User: What is the target here, and what binder does the work start from? These are the two sequences.
Target: MFRKFAPLLIVGLAGCVATSAPPQVDALAPGFAPLAFFDGHTEGRGVLRVIASKPRTVHVTGTGRLGPDGALSLVQRIDQEGKQPRTRTWSLKPNRSGGYSSMLSDATGPVLVATDRGRLHIRFRTKGDVRVEQWLVLEPGGRVARNHLVARKFGLRVAVLDETITKID
Starting binder: MKFEYTEEEVERKARLARRLGEPELAEMIEFLYEVAEKFEESEDGDDDPEFKAEFRELQREMKRLFKELEKKERRRR

Folding the sequences together gives this model.
């Protein structure tokens, strides 16, 4: 049974156990509206910190489309320093409970998406039983979002990503 | 930077955890050791305060797991 510690697990989520708090909402910023923000083209740039590794830069380009059923479909190309580019897909649709139904190509189970005091909060599991938590907040003006991502395995923070995402159009 | 626990000690504790019916605890112990090996392979990490802090936290976490395993062993008896 080879379920322990695939190297891909650390490589795929990457990021050091540096403790940065989830971003705080600026009082002048609008609440995060992910369907509007990701509809169209976005560009993200950030620093990925993996435990026991030097920080790496990450560049993400996204193409999102809001369909006639009210669902957002986002395709992201992720270029991580020292890795082959990869593609990630994310779908998001408002549900009746005030949250969102979501699917994510990286996830191995349910993807939980909600808003909390203007922040978008995302939780899911990935390959290797890694738990991921993300917070996105919008800056004043509504065209820039900050994303903080933490990945944990067995309760240990194995990766942190801090990313700034710009809406291009 | 040197991890407090040897590979032999880690292997013994992981085997004990499995004998006690705690395969998840064994996997946790083995994972932490693999992370410790990555720290030891990183020569640049010795000069990085964040690496040093992470390494100390890793050692504290392993100590906690060993104590948890010892408690489970005592309850089995």

Expert: The target is a DUF3833 family protein from Sphingomonas, possibly shown as just one domain; DUF marks a domain of unknown function. The binder is a 77-residue minibinder. Both the structures and the binding effects discussed here are computed, so however plausible they look, they are predictions and not measurements.

User: What does the target's site look like, and how does the starting binder sit on it?

Expert: The site combines loops and strands. One target loop runs from Ala14 to Val17, another from Ile51 to Lys54, and Phe154 sits in a third. The strands supply Asp129, Lys153, Leu156 and Val158. Much of this surface is oily, with charge at Asp129, Lys153 and Lys54.

The binder's second helix lays Met28 against the target's Phe154, Phe31 against Lys153, Phe154 and Val158, Val35 against Ile51, and Phe39 against Ile51 and Ala52. In the loop that follows, Asp44 rests on Lys54. On the third helix, Phe51 touches Ala52 and Ser53, and Glu54 touches Val17. This binder is the first template.

User: Take F39I + S42Q, at the end of the second helix and in the loop after it. Would this variant hurt the binder's predicted grip on the target?

Expert: No, it is predicted to improve it by a large margin, and it becomes the template. Phe39 touches Ile51 and Ala52; the smaller Ile39 keeps only Ala52. Ser42 has no steady partner, whereas Gln42 hydrogen-bonds to the backbone of Ala52. That new bond may help, but the pose also shifts: Glu54 picks up Ile51 and Asp44 leaves Lys54. The two substitutions arrive together, so neither earns the credit alone.

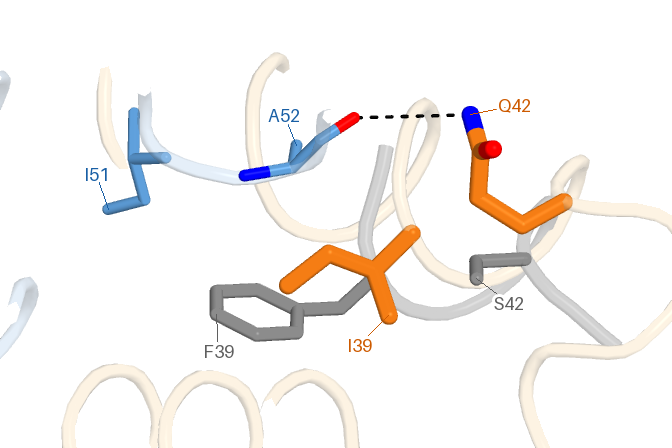
F39I and S42Q beside the target's Ile51 and Ala52, with the old side chains in gray, the new ones in orange and the target's residues in blue. Only one of the repeated predictions is pictured each time, with dashes for its possible hydrogen bonds; only those that persist from model to model count as bonds in the text.

User: Next, E24R + M28H, one helical turn apart on the second helix. True or false: this variant is predicted to be a weaker binder than the template.

Expert: False; it is predicted to bind better, and it becomes the new template. Glu24 only grazes the target's Phe154, while Arg24 forms a salt bridge with Asp129. His28 stays against Phe154, as Met28 did. Opposite charges attract, so exchanging an acid for a base near Asp129 probably contributes, though the effect of M28H isn't separated out.

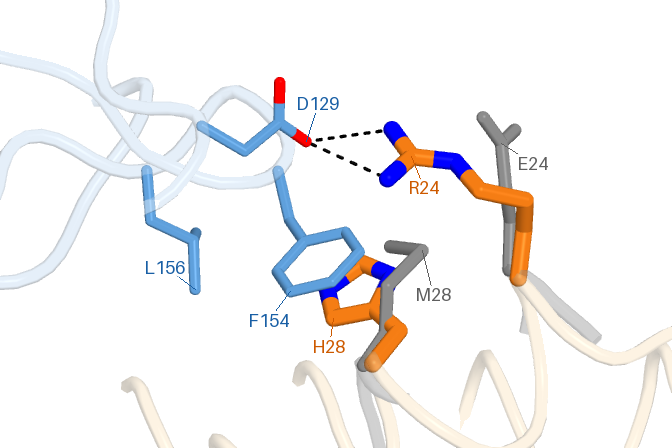
E24R and M28H, shown with the target's Asp129, Phe154 and Leu156.

User: Categorise D48N + E54D, in the loop and on the third helix: predicted to be affinity-enhancing, affinity-reducing or affinity-neutral?

Expert: Affinity-reducing, by prediction, so the template is kept. Asp48 has a salt bridge with the target's Lys54, and Asn48 has no steady contact. Glu54 touches Cys16 and Ile51 and hydrogen-bonds to the backbone of Ala52; Asp54 keeps only Ile51. Phe51 also loses Ser53. Asp is one carbon shorter than Glu, which may be why it holds less, but this variant can't say which substitution costs more.

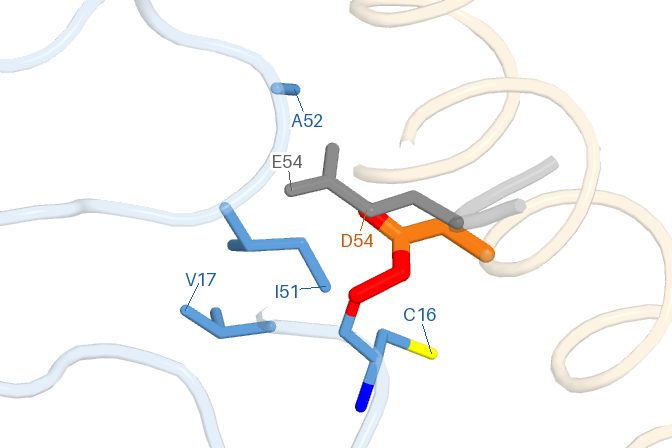
E54D, shown with the target's Cys16, Val17, Ile51 and Ala52.

User: Does V35L + F51L, one substitution on each of the two contacting helices, reduce how well the binder is predicted to hold the target?

Expert: No, the predicted hold is about the same, and the template stays. Leu35 rests on the target's Ile51 just as Val35 does. Phe51 reaches Ala52, Ser53 and Lys54, while Leu51 keeps Ala52 alone. Both substitutions swap one oily side chain for another, which may be why the pair is tolerated despite the lost contacts.

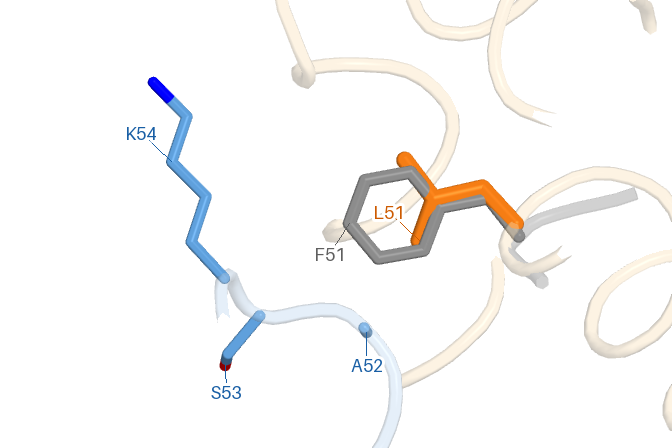
F51L, shown with the target's Ala52, Ser53 and Lys54.

User: Now F51L + E54D, both on the third helix. Would this variant hurt the binder's predicted grip?

Expert: Yes, it is predicted to weaken binding severely, and the template is unchanged. Leu51 again keeps only the target's Ala52. Asp54 again keeps Ile51 but loses Cys16 and the hydrogen bond to Ala52's backbone. The pose moves too, with Glu57 trading Cys16 for Leu156. F51L is tolerated alongside V35L, so the shorter acid at 54 is the likelier problem, or else the two losses compound each other.

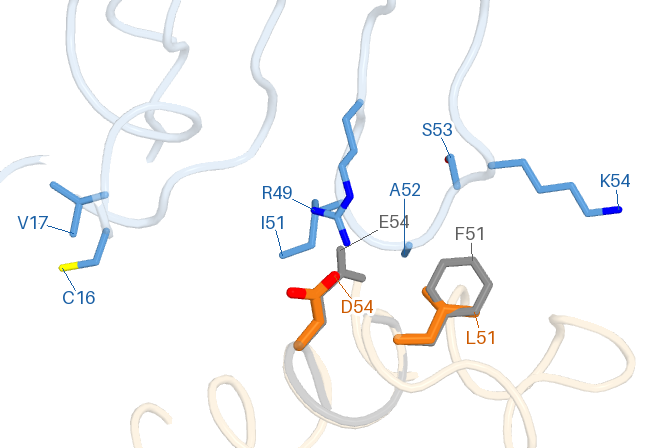
F51L and E54D, shown with the target's Cys16, Val17, Arg49, Ile51, Ala52, Ser53 and Lys54.

User: True or false: E37Q + D48N, on the second helix and in the loop, makes a weaker predicted binder.

Expert: False; it is predicted to bind better, and it becomes the template. The contacts don't explain why. Neither Glu37 nor Gln37 has a steady partner on the target, and Asn48 gives up Asp48's salt bridge with Lys54. What the result does suggest is that this salt bridge is dispensable, which in turn points more suspicion at E54D in the earlier D48N + E54D variant.

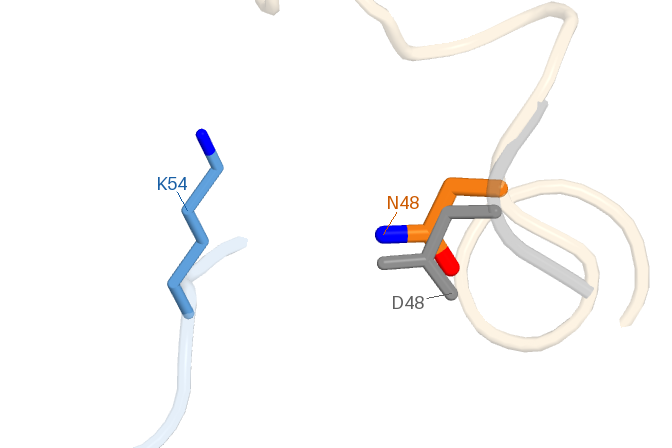
D48N, shown with the target's Lys54.

User: Categorise E57D + L58I, neighbors on the third helix: predicted to be affinity-enhancing, affinity-reducing or affinity-neutral?

Expert: Affinity-neutral, by prediction, and the template stays. Glu57 and Leu58 both lie against the target's Cys16, and so do Asp57 and Ile58. Each substitution keeps the character of the side chain, acid for acid and oily for oily, which probably accounts for the small effect.

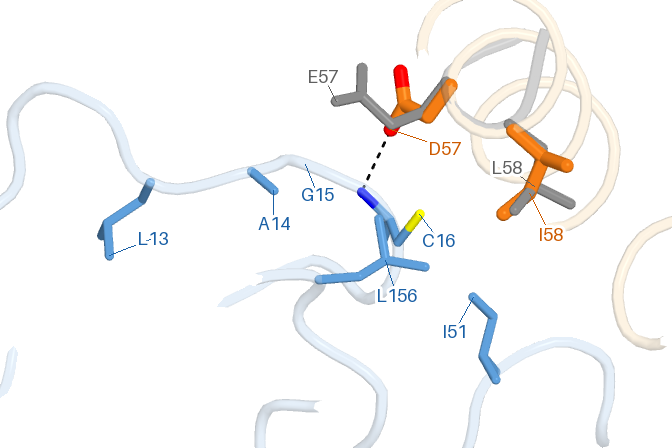
E57D and L58I, shown with the target's Leu13, Ala14, Gly15, Cys16, Ile51 and Leu156.

User: Does E54K + R60M, both on the third helix, reduce how well the binder is predicted to hold on?

Expert: Yes, the predicted hold drops sharply, and the template is kept. Lys54 of the binder touches the target's Ile51 and Leu156 but loses Cys16 and the hydrogen bond to Ala52's backbone. Position 60 has no steady contact before or after. The pose shifts: Phe31 and Val35 gain Leu156, while Ile39 loses Ala52, Phe51 loses Ser53, and Asp44 loses its salt bridge with the target's Lys54. Reversing the charge at 54 is the likelier cause, though R60M came with it.

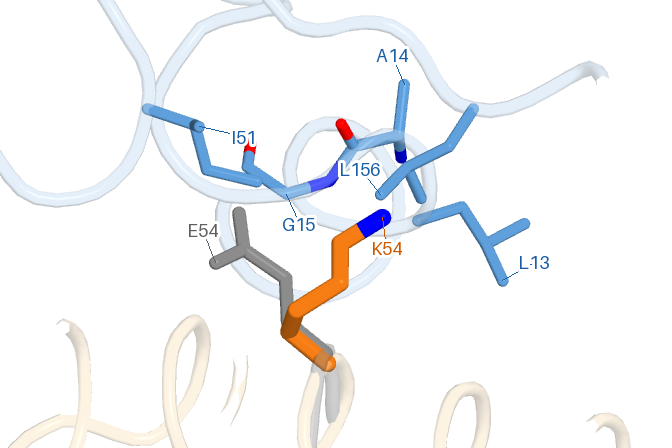
E54K, with the template binder laid onto the variant's pose, and the target's Leu13, Ala14, Gly15, Ile51 and Leu156.

User: What about I39Y + E54V, on the second and third helices? Would this variant hurt the predicted grip?

Expert: Yes, it is predicted to weaken binding severely, so the template stands. Tyr39 keeps the target's Ala52 and adds a hydrogen bond to the backbone of Cys16. Val54 keeps Cys16 but loses Ile51 and the hydrogen bond to Ala52's backbone, which its oily side chain cannot make. The pose shifts as well, costing Phe51 both Ala52 and Ser53 and Asp44 its salt bridge with Lys54. The larger Tyr39 may share the blame; the pair doesn't separate them.

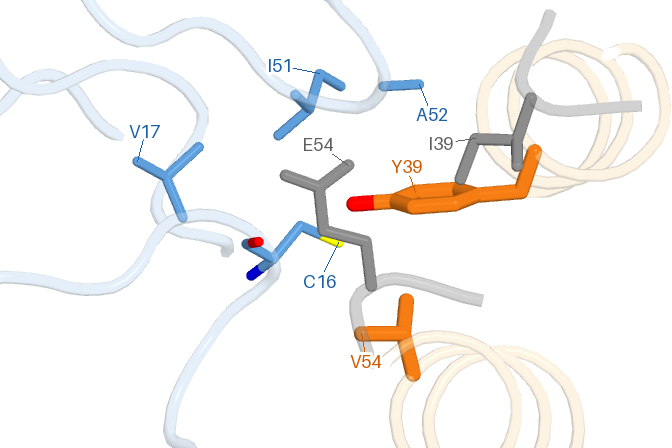
I39Y and E54V, shown with the target's Cys16, Val17, Ile51 and Ala52.

User: True or false: R24N + E57V, on the second and third helices, makes a weaker predicted binder.

Expert: False; predicted binding hardly changes, and the template stays. Arg24 has a salt bridge with the target's Asp129 and lies on Phe154, whereas Asn24 merely brushes Phe154. Val57 still touches Cys16, as Glu57 does, although neighboring Leu58 lets go of it. It seems that the contact at Cys16 doesn't need a charge at 57, and that the salt bridge at 24 isn't indispensable, unless one change offsets the other.

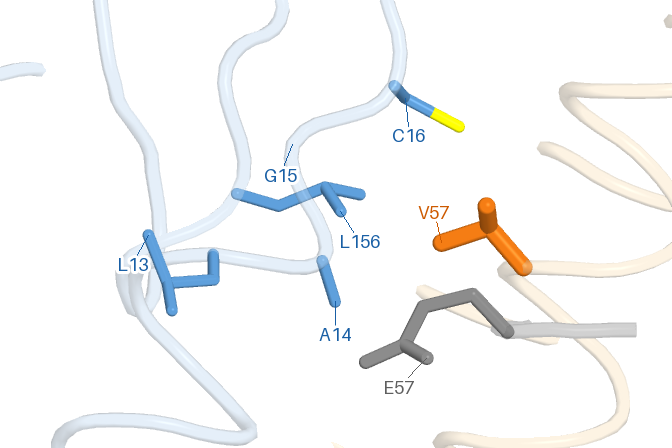
E57V, shown with the target's Leu13, Ala14, Gly15, Cys16 and Leu156.

User: Categorise F31E + I39F, both on the second helix: predicted to be affinity-enhancing, affinity-reducing or affinity-neutral?

Expert: Affinity-reducing, by prediction, and by a large margin; the template is kept. Phe31 lies against the target's Lys153, Phe154 and Val158, and Ile39 against Ala52. For the variant, the modelling settles on no reliable bound arrangement, so its new contacts can't be read. Placing a charged acid where an aromatic ring met mostly oily residues is the likelier fault, since the starting binder already carried Phe39 and had a readable pose.

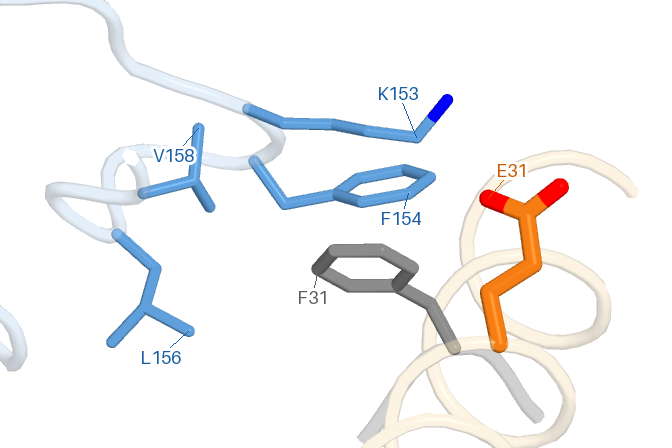
F31E, with the variant laid onto the template's pose, and the target's Lys153, Phe154, Leu156 and Val158.

User: Does E27M + H28W, neighbors on the second helix, reduce how well the binder is predicted to hold the target?

Expert: Yes, the predicted hold is weaker, and the template stays. Glu27 and His28 both rest on the target's Phe154, and Met27 and Trp28 do the same. The listed contacts therefore don't explain the loss, nor do they show which substitution is responsible. Touching Phe154 is evidently not enough by itself.

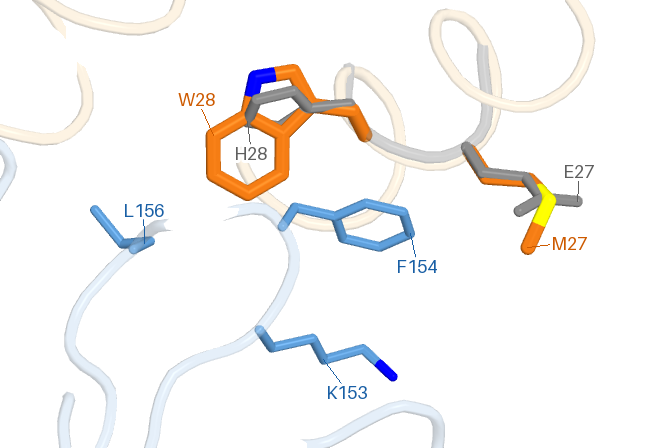
E27M and H28W, with the template binder laid onto the variant's pose, and the target's Lys153, Phe154 and Leu156.

User: Would R24K + R60L, on the second and third helices, hurt the predicted grip?

Expert: No, predicted binding holds steady, and the template is unchanged. Lys24 keeps the salt bridge with the target's Asp129 but gives up Arg24's contact with Phe154. Position 60 has no steady partner either way. The positive charge common to Arg and Lys is probably what lets them stand in for each other here.

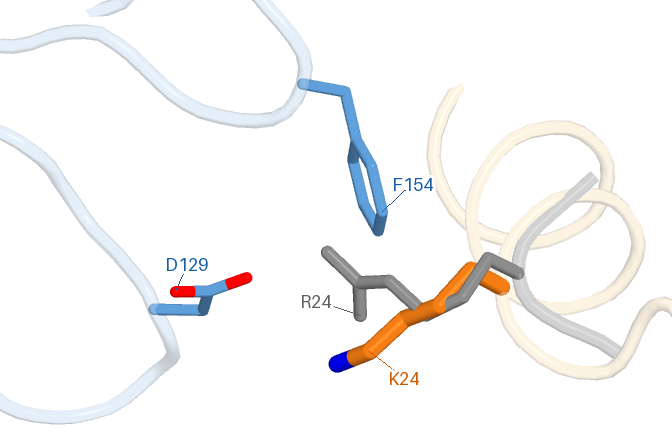
R24K, shown with the target's Asp129 and Phe154.

User: True or false: R24A + D44E, on the second helix and in the loop, makes a weaker predicted binder.

Expert: True; it is predicted to bind less well, and the template stays. Ala24 loses the salt bridge with the target's Asp129 and only skims Phe154. Glu44 has the same charge as Asp44 but is longer, and it makes just marginal contact with Lys54 in place of a salt bridge. Losing two charge pairs at once may be the trouble. Asn24 also lacked its salt bridge without a predicted loss, so D44E could matter more, but that remains untested alone.

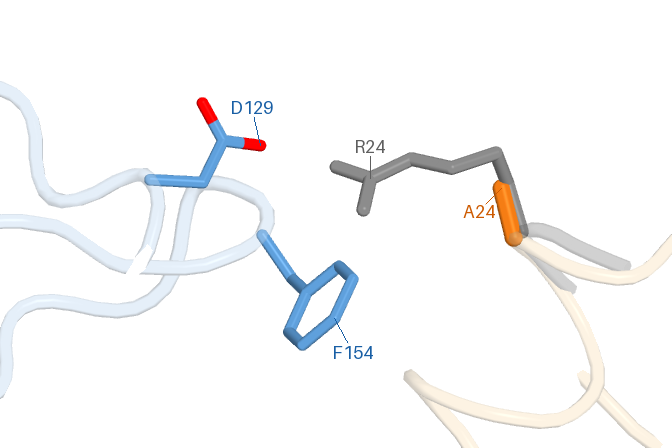
R24A, shown with the target's Asp129 and Phe154.

User: Categorise L32E + F51Y, on the second and third helices: predicted to be affinity-enhancing, affinity-reducing or affinity-neutral?

Expert: Affinity-reducing, by prediction, and by a large margin, so the template is kept. Leu32 lightly meets the target's Leu156, and Glu32 has no steady contact. Tyr51 keeps Ala52 and hydrogen-bonds to the backbone of Ser53. Elsewhere, Phe31 gains Leu156, Glu27 loses Phe154, and Glu54 loses its hydrogen bond to Ala52's backbone. A charge introduced near oily Leu156 is a plausible cause, but F51Y isn't cleared.

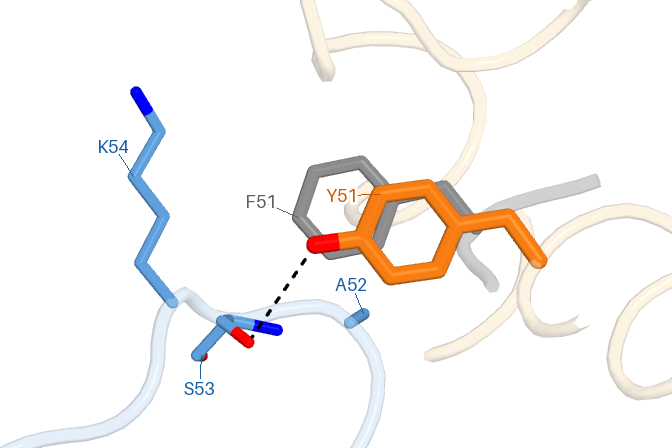
F51Y, shown with the target's Ala52, Ser53 and Lys54.

User: Which design is the best overall, and what does it carry?

Expert: It is the template set by E37Q + D48N, which also carries F39I, S42Q, E24R and M28H. It is predicted to bind far better than the starting binder.
Best design: MKFEYTEEEVERKARLARRLGEPRLAEHIEFLYEVAQKIEEQEDGDDNPEFKAEFRELQREMKRLFKELEKKERRRR

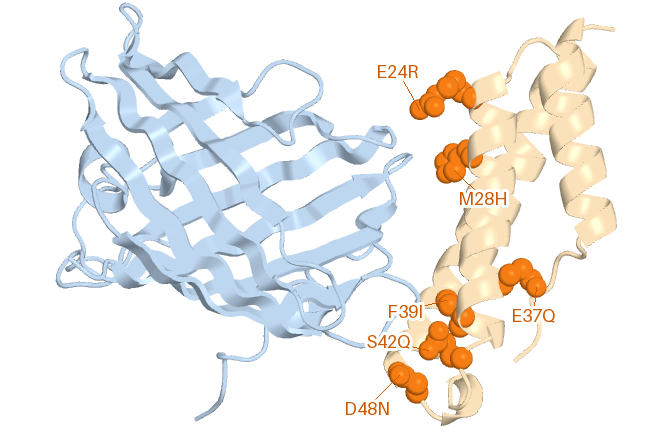
The whole complex of the best design, with the target in pale blue, the binder in pale orange, and the side chains that differ from the start as orange spheres.

User: So what does this target want from a binder?

Expert: The predictions favor an oily second helix with polar contacts around it. Phe31 suits the patch of Lys153, Phe154 and Val158, and an acid there looks harmful. Position 35 accepts Val or Leu against Ile51. Position 39 favors a modest oily side chain such as Ile against Ala52; Tyr appears only in a much weaker pair. Glu27 and His28 suit Phe154 better than Met and Trp do together.

Position 54 on the third helix gives the most consistent lesson. Glu reaches Cys16, Ile51 and the backbone of Ala52, and every variant with Asp, Lys or Val there is predicted to be weaker, though always with a second substitution present. Phe51 is the safest choice against Ala52 and Ser53: Leu is tolerated in one pair but not in another, and Tyr appears only in a poor one. Positions 57 and 58 are forgiving, as long as something still touches Cys16.

For charge, a base at 24 can pair with Asp129, which is useful but perhaps not essential. Asp44 is a sensible partner for Lys54, while an acid at 48 seems unnecessary. Gln42 adds a hydrogen bond to Ala52's backbone. The main things to avoid are an acid facing the oily patch and any change to Glu54, with the reminder that most of these substitutions were only modelled in pairs.